# Reading a Helical Interface: A Minibinder Against a MarR Family Regulator

The target is a MarR family transcriptional regulator from Pseudonocardiaceae, possibly a single domain of the full protein. MarR family proteins are DNA-binding regulators of gene expression.

Target sequence: MEDSPVALRVNLALRELLALAHDVQIALARRLGLGATDVQALQHLAAGTPMGTVDLAHALKIRSASATVLVDRLEAAGHVRRDPHPRDGRRVTLVVSEAARVEVRAALAPLVDAITRLTDGLAPGQAEVVARFLGDTTEILRAYAAEPPDAG

The binder is a minibinder of 67 residues, built from three helices.

Starting binder sequence: SEESEDKFVEAMSALFKSKVERAKKNGPTEQEKKELRFMQFVLAAFMPPEKEKELGDMLQEVLDSSD

Predicted complex (target, then binder):
């Protein structure tokens, strides 16, 4: 039970960190003034494949009418614009605006700065121990998540 | 700061590429696809257009191969 007080603190901190991961994504959406589906739409549109509204509806697994409403809302907010298709100028594709990109960067910059400052403050030996522990934990979680139910 | 952002982009890009390679090999789950899209979306906000296109192309290869 009480084999190592430091090991217990590390274990607790890891559990708290993992529990917060989803909350960070929610907080990002909130800072952008967007709902989860809106952010998912922007993610699909940023992925590089030209998409029209019908393509986006399929990607989000929503009805075309719902995708039209979502696109109209994002366009009205200045987050999305319609551009000519890169290979067929008569068709239109949906593009994440530069204003939306600037907003994403601004929303994330404080977190990026804080974490970078934290890691820059570690001595090289400390950083190596932290990196190894987090890497090992990641591999354990990856293996657990990838194991099929009947792997034996 | 710009220096902090460059370090972030470097580290996150390396992680993204590693995850893409694993996903191509193993076939990504739907959750892994969502995570990769989020990572690419975040990175795109800090990168010039030519680098952004490179990551987008890599992601699309994973999405196409998994259907």
């Amino acid at each position: 039970m009480e084999d190592s007080p430091v090991a217990l603190r590390v274990n607790l901190a890891l559990r708290e960190l993992l529990a917060l991961a989803h909350d960070v994504q929610i907080a990002l959406a909130r800072r952008l003034g967007l709902g989860a589906t809106d952010v998912q739409a922007l993610q699909h549109l940023a992925a590089g494949t030209p998409m029209g509204t019908v393509d986006l509806a399929h990607a989000l697994k929503i009805r075309s009418a719902s995708a039209t409403v979502l696109v109209d809302r994002l366009e009205a907010a200045g987050h999305v614009r319609r551009d000519p298709h890169p290979r067929d100028g008569r068709r239109v594709t949906l593009v994440v605006s530069e204003a939306a990109r600037v907003e994403v960067r601004a929303a994330l910059a404080p977190l990026v700065d804080a974490i970078t400052r934290l890691t820059d403050g570690l001595a090289p030996g400390q950083a190596e121990v932290v990196a190894r522990f987090l890497g090992d934990t990641t591999e354990i979680l990856r293996a657990y998540a990838a194991e099929p139910p009947d792997a034996g | 700061s710009e220096e902090s952002e460059d370090k972030f982009v470097e580290a996150m890009s390396a992680l993204f590429k590693s995850k893409v390679e694993r996903a191509k090999k193993n076939g990504p789950t739907e959750q892994e696809k969502k995570e990769l899209r989020f990572m690419q979306f975040v990175l795109a906000a800090f990168m010039p257009p030519e680098k952004e296109k490179e990551l987008g192309d890599m992601l699309q290869e994973v999405l196409d191969s998994s259907d």

The site on the target is mostly helical. Its nonpolar residues include V24, L28, V39, L42, A46, A47, V104, L108 and V112. Around them lie the basic residues R101, R105 and R142 and the acidic residues D113, D120 and E139, while G48 and T49 add a short stretch of loop. A binder here has to fill greasy ground and answer charges of both signs.

Every structure below is a model, and every verdict on whether a swap strengthens, weakens or preserves binding is likewise computed, not measured. Each mutant is built on the best design so far and compared with it.

## The helix 2 ridge and its neighbours

The first mutant swaps F to Y at position 41, on the binder's helix 2. The old phenylalanine rests against the target's L42, Q43 and V104. F41Y on the binder: predicted binding falls far below that of the best design so far, so the starting design stands. The model finds no dependable placement for Y41. A likely reason is that tyrosine brings a polar hydroxyl to a largely nonpolar spot.

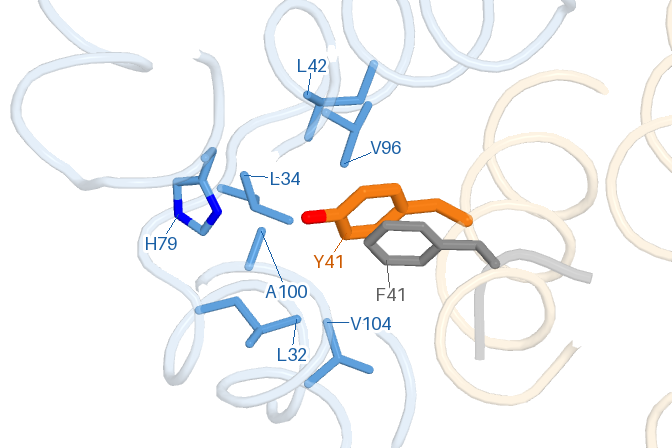
Swap F41Y on the binder, with the old side chain in gray, the new one in orange and target residues including L42, V96 and V104 in blue. The close-ups each come from a single predicted structure, whose polar contacts are dashed; the text goes by what most predictions agree on, which may be fewer bonds.

The next mutant makes three swaps: Q to L at position 40, F to M at 46 and E to N at 52. In the best design so far, the side chain of Q40 hydrogen-bonds to the backbone of the target's A46, F46 packs against R105 and L108, and E52 on helix 3 forms a salt bridge with R101. Per the model, the trio probably lowers affinity for the target, and the starting design is kept. L40 now leans on A47, M46 shifts to V112, and N52 only grazes A46 and R101. The loss of a charge pair and a polar contact may contribute, but the three effects cannot be separated.

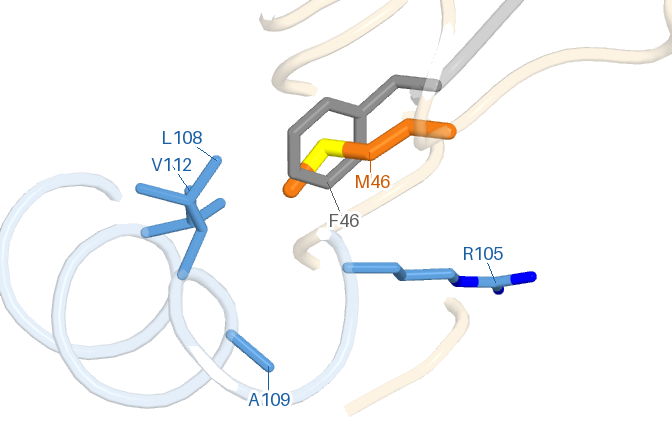
Swap F46M on the binder, near the target's R105, L108, A109 and V112.

On helix 1, the next mutant swaps F to L at position 8, where phenylalanine packs on the target's V112. The binder is altered by this one swap, and its predicted grip on the target is greatly loosened. The starting design stays in place. L8 has no position the model can trust. Leucine is still greasy, so the likely shortfall is the size or flatness of the lost aromatic ring.

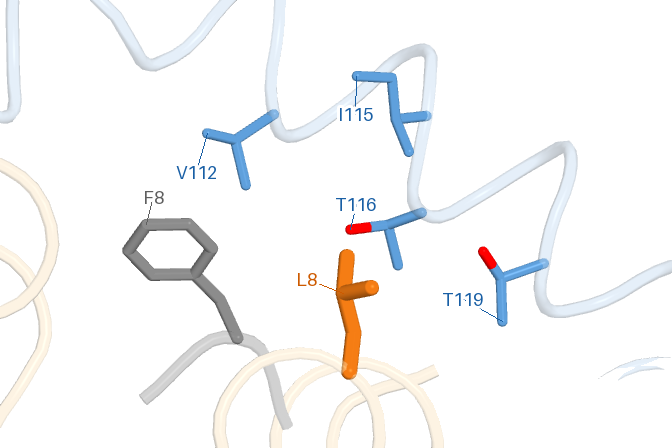
Swap F8L on the binder, near the target's V112, I115, T116 and T119.

Back on helix 2, R to Y at position 37 replaces an arginine that packs on the target's H44. With Y37 installed, the binder is predicted to prove superior, and this mutant becomes the best design so far. Y37 touches Q43, H44 and A47, a broader footprint than before. An aromatic ring probably suits this mixed surface better than a charged, flexible chain.

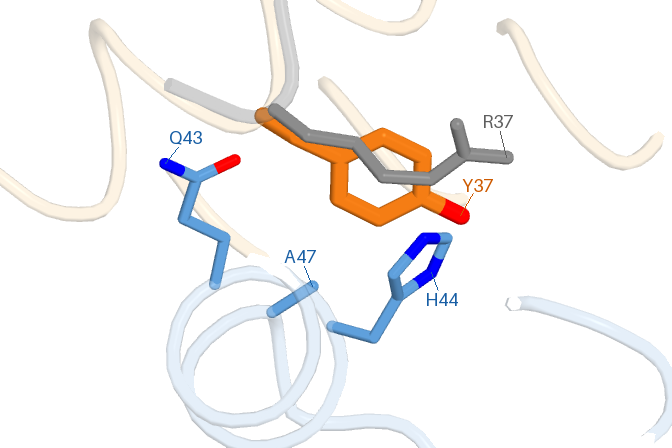
Swap R37Y on the binder, near the target's Q43, H44 and A47.

## The aromatic row and its polar edges

Now three swaps come together: E to N at position 5, F to W at 38 and F to Y at 41. E5 forms a salt bridge with the target's R105, F38 packs on Q25, L28 and Q43, and F41 covers L42, Q43 and V104. In the computation, the sequence containing all three binds the target much more loosely, so the Y37 design remains the one to beat. None of the new side chains is placed with confidence. F41Y was already strongly unfavorable alone, which leaves the shares of E5N and F38W unknown.

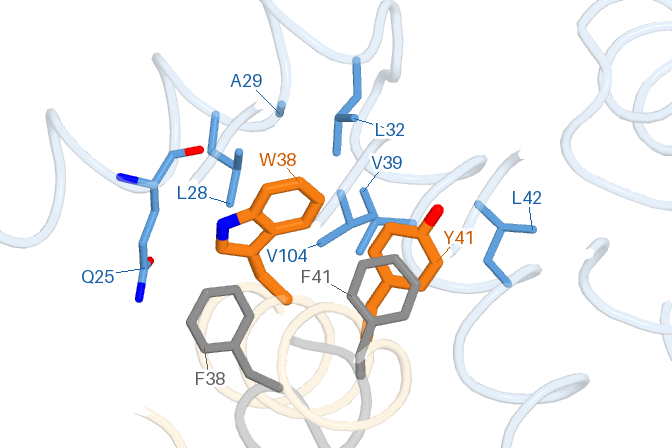
Swaps F41Y and F38W on the binder, near target residues including Q25, L28, L42 and V104.

Another triple mutant swaps F to Y at position 38, F to A at 46 and L to A at 59. F38 and F46 hold the contacts already described, while L59, on helix 3, lightly brushes the target's A47. Incorporating these swaps is predicted to reduce affinity severely, and the best design so far is unchanged. The model gives no firm position for any of the three. Both alanines remove nonpolar bulk, a plausible cost, though the mutant cannot say which swap matters most.

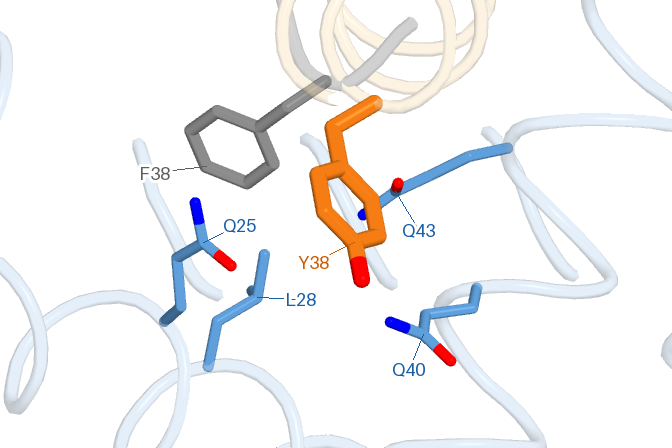
Swap F38Y on the binder, laid onto the earlier design's pose, near the target's Q25, L28, Q40 and Q43.

Position 46 is then tested alone, F to K, where phenylalanine packs on the target's R105 and L108. F46K on the binder: predicted binding is far down against the best design so far, which is retained. K46 has no reliable pose. Lysine puts a positive charge where the neighbours are a basic residue and a greasy one, so repulsion and lost nonpolar contact are both plausible.

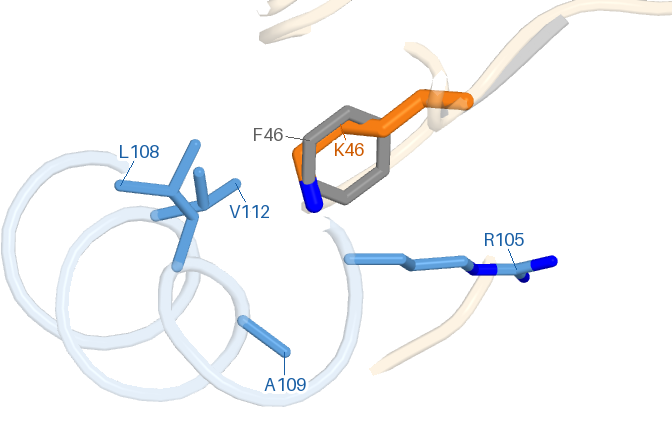
Swap F46K on the binder, laid onto the earlier design's pose, near the target's R105, L108, A109 and V112.

The next mutant combines R to M at position 22, F to M at 38 and A to S at 45. R22, on helix 1, forms a salt bridge with the target's E139 while packing on R142, whose like charge is close. F38 covers Q25, L28 and Q43, and A45 sits against V104 and R105. Per the model, this combination probably lowers affinity for the target by a large amount, and the Y37 design carries on. All three new side chains lack a trustworthy placement. R22M gives up a charge that could pair with E139, but no single swap can be blamed.

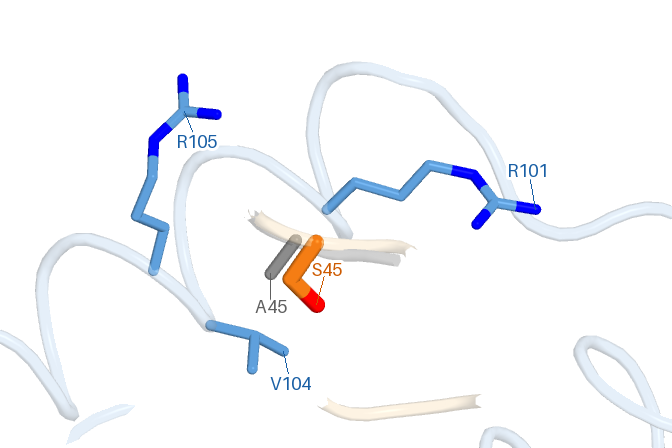
Swap A45S on the binder, near the target's R101, V104 and R105.

F to M at position 38 returns, this time with F to Y at 46. The old pair covers Q25, L28 and Q43 on one side and R105 and L108 on the other. The binder is altered at both positions, yet its predicted grip on the target is kept about as it was, and the best design so far is not replaced. M38 makes only light contact with L28, V39 and Q43, and Y46 keeps R105 but not L108. The salt bridge from E5 to R105 disappears, while the binder's backbone gains hydrogen bonds from A44 to R101 and from A45 to R105. A45 also moves its packing from R105 to R101. These gains may offset the losses.

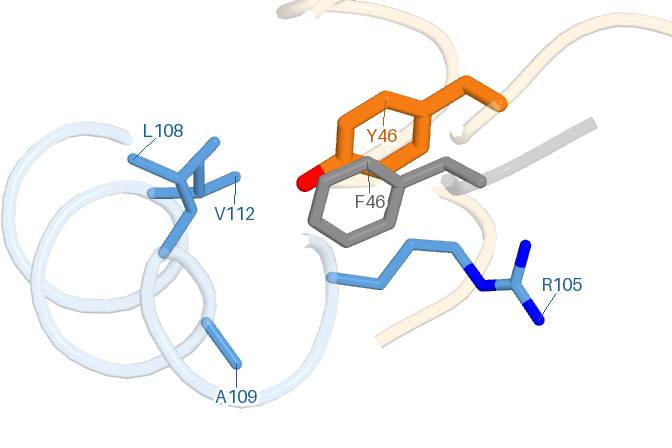
Swap F46Y on the binder, near the target's R105, L108, A109 and V112.

## Helix 3 and the charged rim

On helix 3, L to Y at position 59 replaces a leucine that just reaches the target's A47. With Y59 installed, the binder is predicted to prove greatly inferior, so the Y37 design is kept. Y59 cannot be placed with confidence. The larger, more polar side chain may not fit beside small A47, though the contacts alone do not settle it.

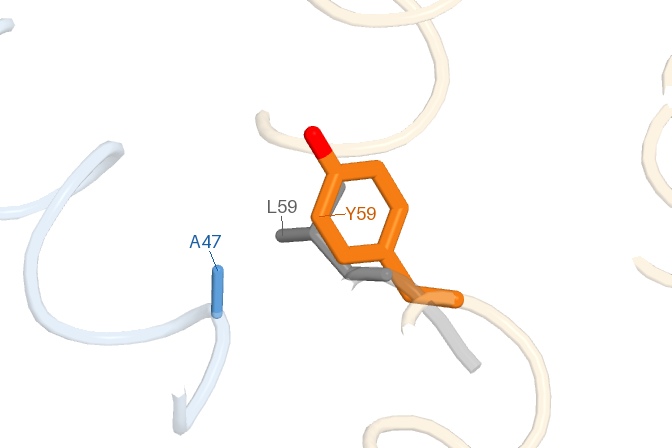
Swap L59Y on the binder, near the target's A47.

Next, R to Y at position 22 is paired with A to K at 45. R22 has its salt bridge with the target's E139 and its packing on R142, and A45 lies against V104 and R105. The sequence containing both swaps is modelled as binding the target far more loosely, and the best design so far holds. Neither new side chain finds a credible pose. K45 would bring positive charge toward R105, a likely penalty, but Y22 is changed at the same time.

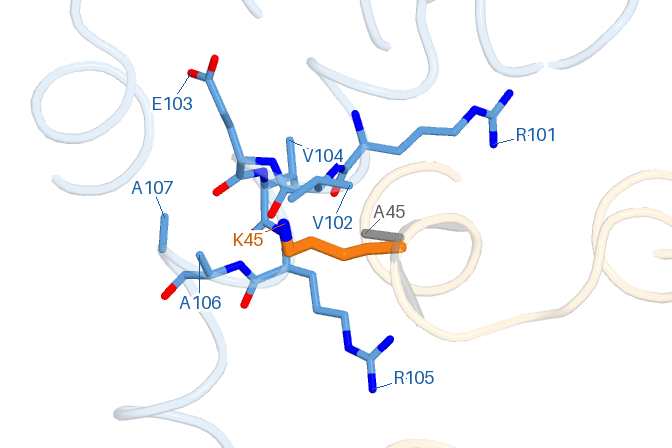
Swap A45K on the binder, laid onto the earlier design's pose, near target residues including R101, V104 and R105.

Another mutant swaps E to D at position 5, Q to N at 40 and D to R at 64. E5 holds a salt bridge with the target's R105, the side chain of Q40 hydrogen-bonds to the backbone of A46, and D64 has no steady contact. Incorporating the three is predicted to boost affinity, and this mutant becomes the best design so far. N40 keeps the bond to A46, and R64 still touches nothing steadily. D5 loses the salt bridge and sits near D113, a like charge. Elsewhere, S4 gains a hydrogen bond to D113, and A45 packs on R101 and gives a backbone hydrogen bond to R105. Those gains may help, but the contacts do not show which swap is responsible.

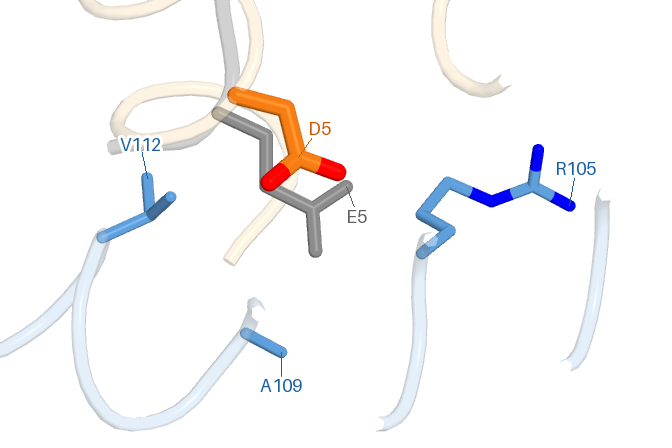
Swap E5D on the binder, near the target's R105, A109 and V112.

Helix 3 is tested again with E to D at position 52 and L to N at 59. E52 pairs with the target's R101, and L59 now packs on A47. E52D with L59N on the binder: predicted binding is far down against the best design so far, which stays as it is. Neither residue settles into a dependable pose. D52 keeps the negative charge on a shorter side chain, while N59 trades a greasy side chain for a polar one; either could hurt.

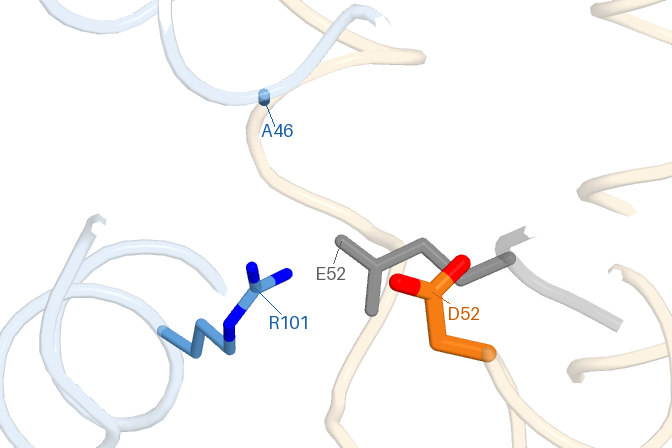
Swap E52D on the binder, laid onto the earlier design's pose, near the target's A46 and R101.

The next mutant joins K to I at position 33, on helix 2, with G to S at 56, on helix 3. K33 has no steady contact with the target, and G56 only skims A47 and G48. Per the model, the pair probably boosts affinity for the target, and it is carried forward as the best design so far. I33 remains without a steady contact, whereas S56 packs on A47. The small added side chain may help there, but the gain belongs to the pair.

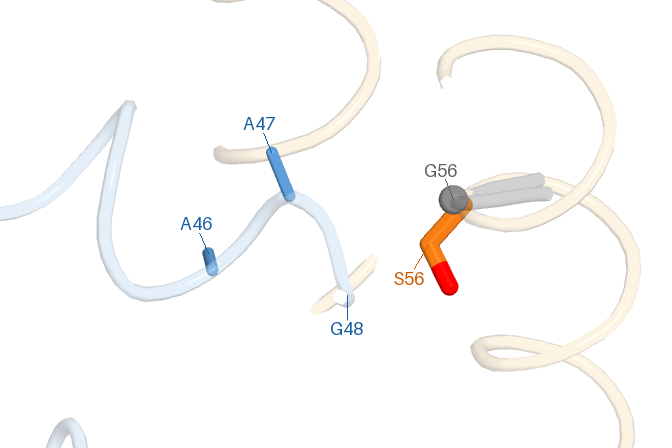
Swap G56S on the binder, near the target's A46, A47 and G48.

## The ridge centre and the outer edge

Three neighbours on helix 2 now change together: F to M at position 41, V to L at 42 and A to Y at 44. F41 covers the target's L42, Q43 and V104, V42 packs on L108, and the backbone of A44 hydrogen-bonds to R101. The binder is altered at all three positions, and its predicted grip on the target is greatly loosened; the best design so far remains. The contact list does not look poor. M41 touches V39, L42 and Q43, L42 of the binder keeps L108, and Y44 reaches A46, V96 and R101, with its side chain hydrogen-bonding to the backbone of V96. However, M41 no longer packs on V104, F38 loses Q43, A45 loses R101 and L59 loses A47. Bulky Y44 may disturb the surrounding fit, but this remains a guess.

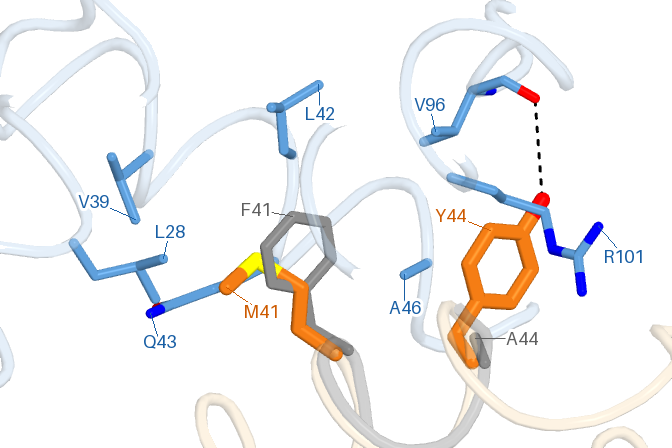
Swaps F41M and A44Y on the binder, near target residues including V39, L42, V96 and R101.

At the start of the chain, S to T at position 1 joins S to R at 4. The backbone of S1 hydrogen-bonds to the target's D113, and S4 hydrogen-bonds to D113 while packing on it and on T116. With both swaps installed, the binder is predicted to prove inferior, and the best design so far is kept. T1 preserves its backbone bond. R4 still packs on D113 and T116 but loses the hydrogen bond and comes near R117, whose like charge is a plausible cost.

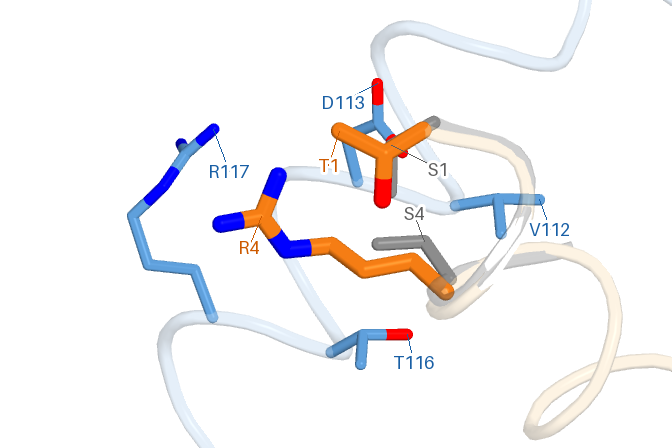
Swaps S4R and S1T on the binder, near the target's V112, D113, T116 and R117.

Another mutant swaps E to D at position 3, E to V at 32 and E to K at 54, none of which has a steady contact with the target beforehand. The sequence containing all three is predicted to bind the target with about the same tightness, so the design it was built on is retained. D3 comes near D120, a like charge, while V32 and K54 remain without steady contacts. A45 adds packing on R105. With so little changed at the interface, a flat result is unsurprising.

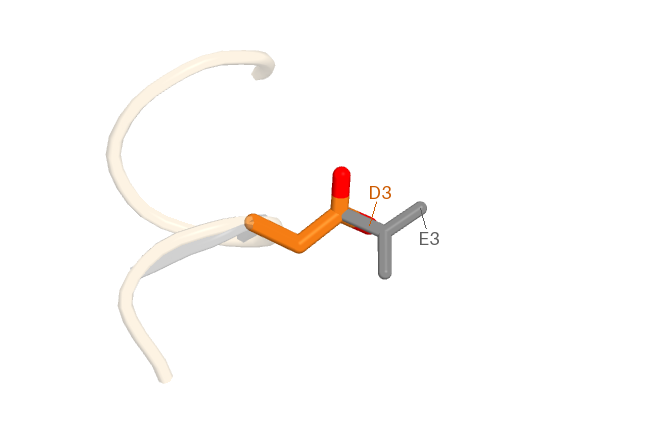
Swap E3D on the binder, with no target residue close enough to be drawn.

## The assembled interface

The best design overall carries R37Y, then E5D, Q40N and D64R, then K33I and G56S. It is predicted to bind far better than the starting design.

Final binder sequence: SEESDDKFVEAMSALFKSKVERAKKNGPTEQEIKELYFMNFVLAAFMPPEKEKELSDMLQEVLRSSD

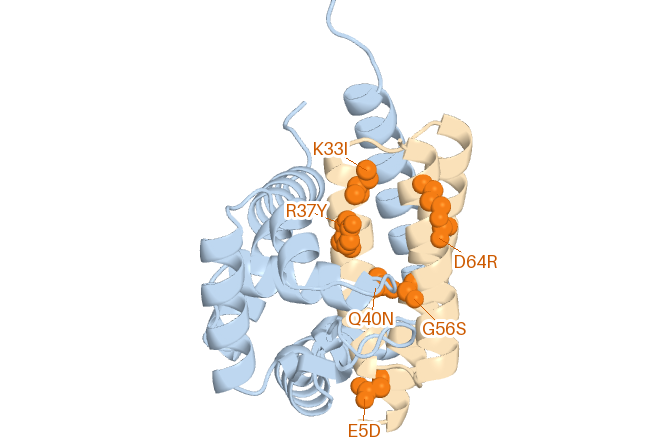
The whole final complex, with the target in pale blue, the binder in pale orange and the side chains that differ from the start as orange spheres.

## What this target wants from a binder

The predictions favor a nonpolar, aromatic ridge on the binder's helix 2, supported by helices 1 and 3. At position 41, phenylalanine is the safest choice: tyrosine fails alone, and methionine fails in company. Phenylalanine also looks best at position 8, where leucine is a poor substitute. At 46, lysine is strongly disfavored. Tyrosine there is tolerated alongside F38M, so aromatic character may matter more than a perfect match. Position 38 is less certain, because every swap there came with others and methionine appears in both a flat and a much weaker mutant.

Position 37 favors tyrosine over arginine, facing the target's Q43, H44 and A47. Beside A47, leucine at 59 is worth keeping, since tyrosine alone is costly and the alanine and asparagine versions fail in combination. Serine at 56 is promising, though its benefit is not separated from that of K33I.

For polar contacts, the predictions favor a side chain at 40 that can hydrogen-bond to the backbone of A46; both glutamine and asparagine do so. They also favor glutamate at 52 to pair with R101, although its replacements were never tested alone. Small alanines at 44 and 45 seem prudent on the same limited evidence, as does serine at 4, close to D113.

What to avoid is clearest at 46: positive charge beside R105. More tentatively, the same caution applies at 45, and at 4 near R117. A salt bridge is not indispensable everywhere, since the improved design with D5 loses the one to R105. More contacts do not guarantee a better prediction either, as the mutant with Y44 shows.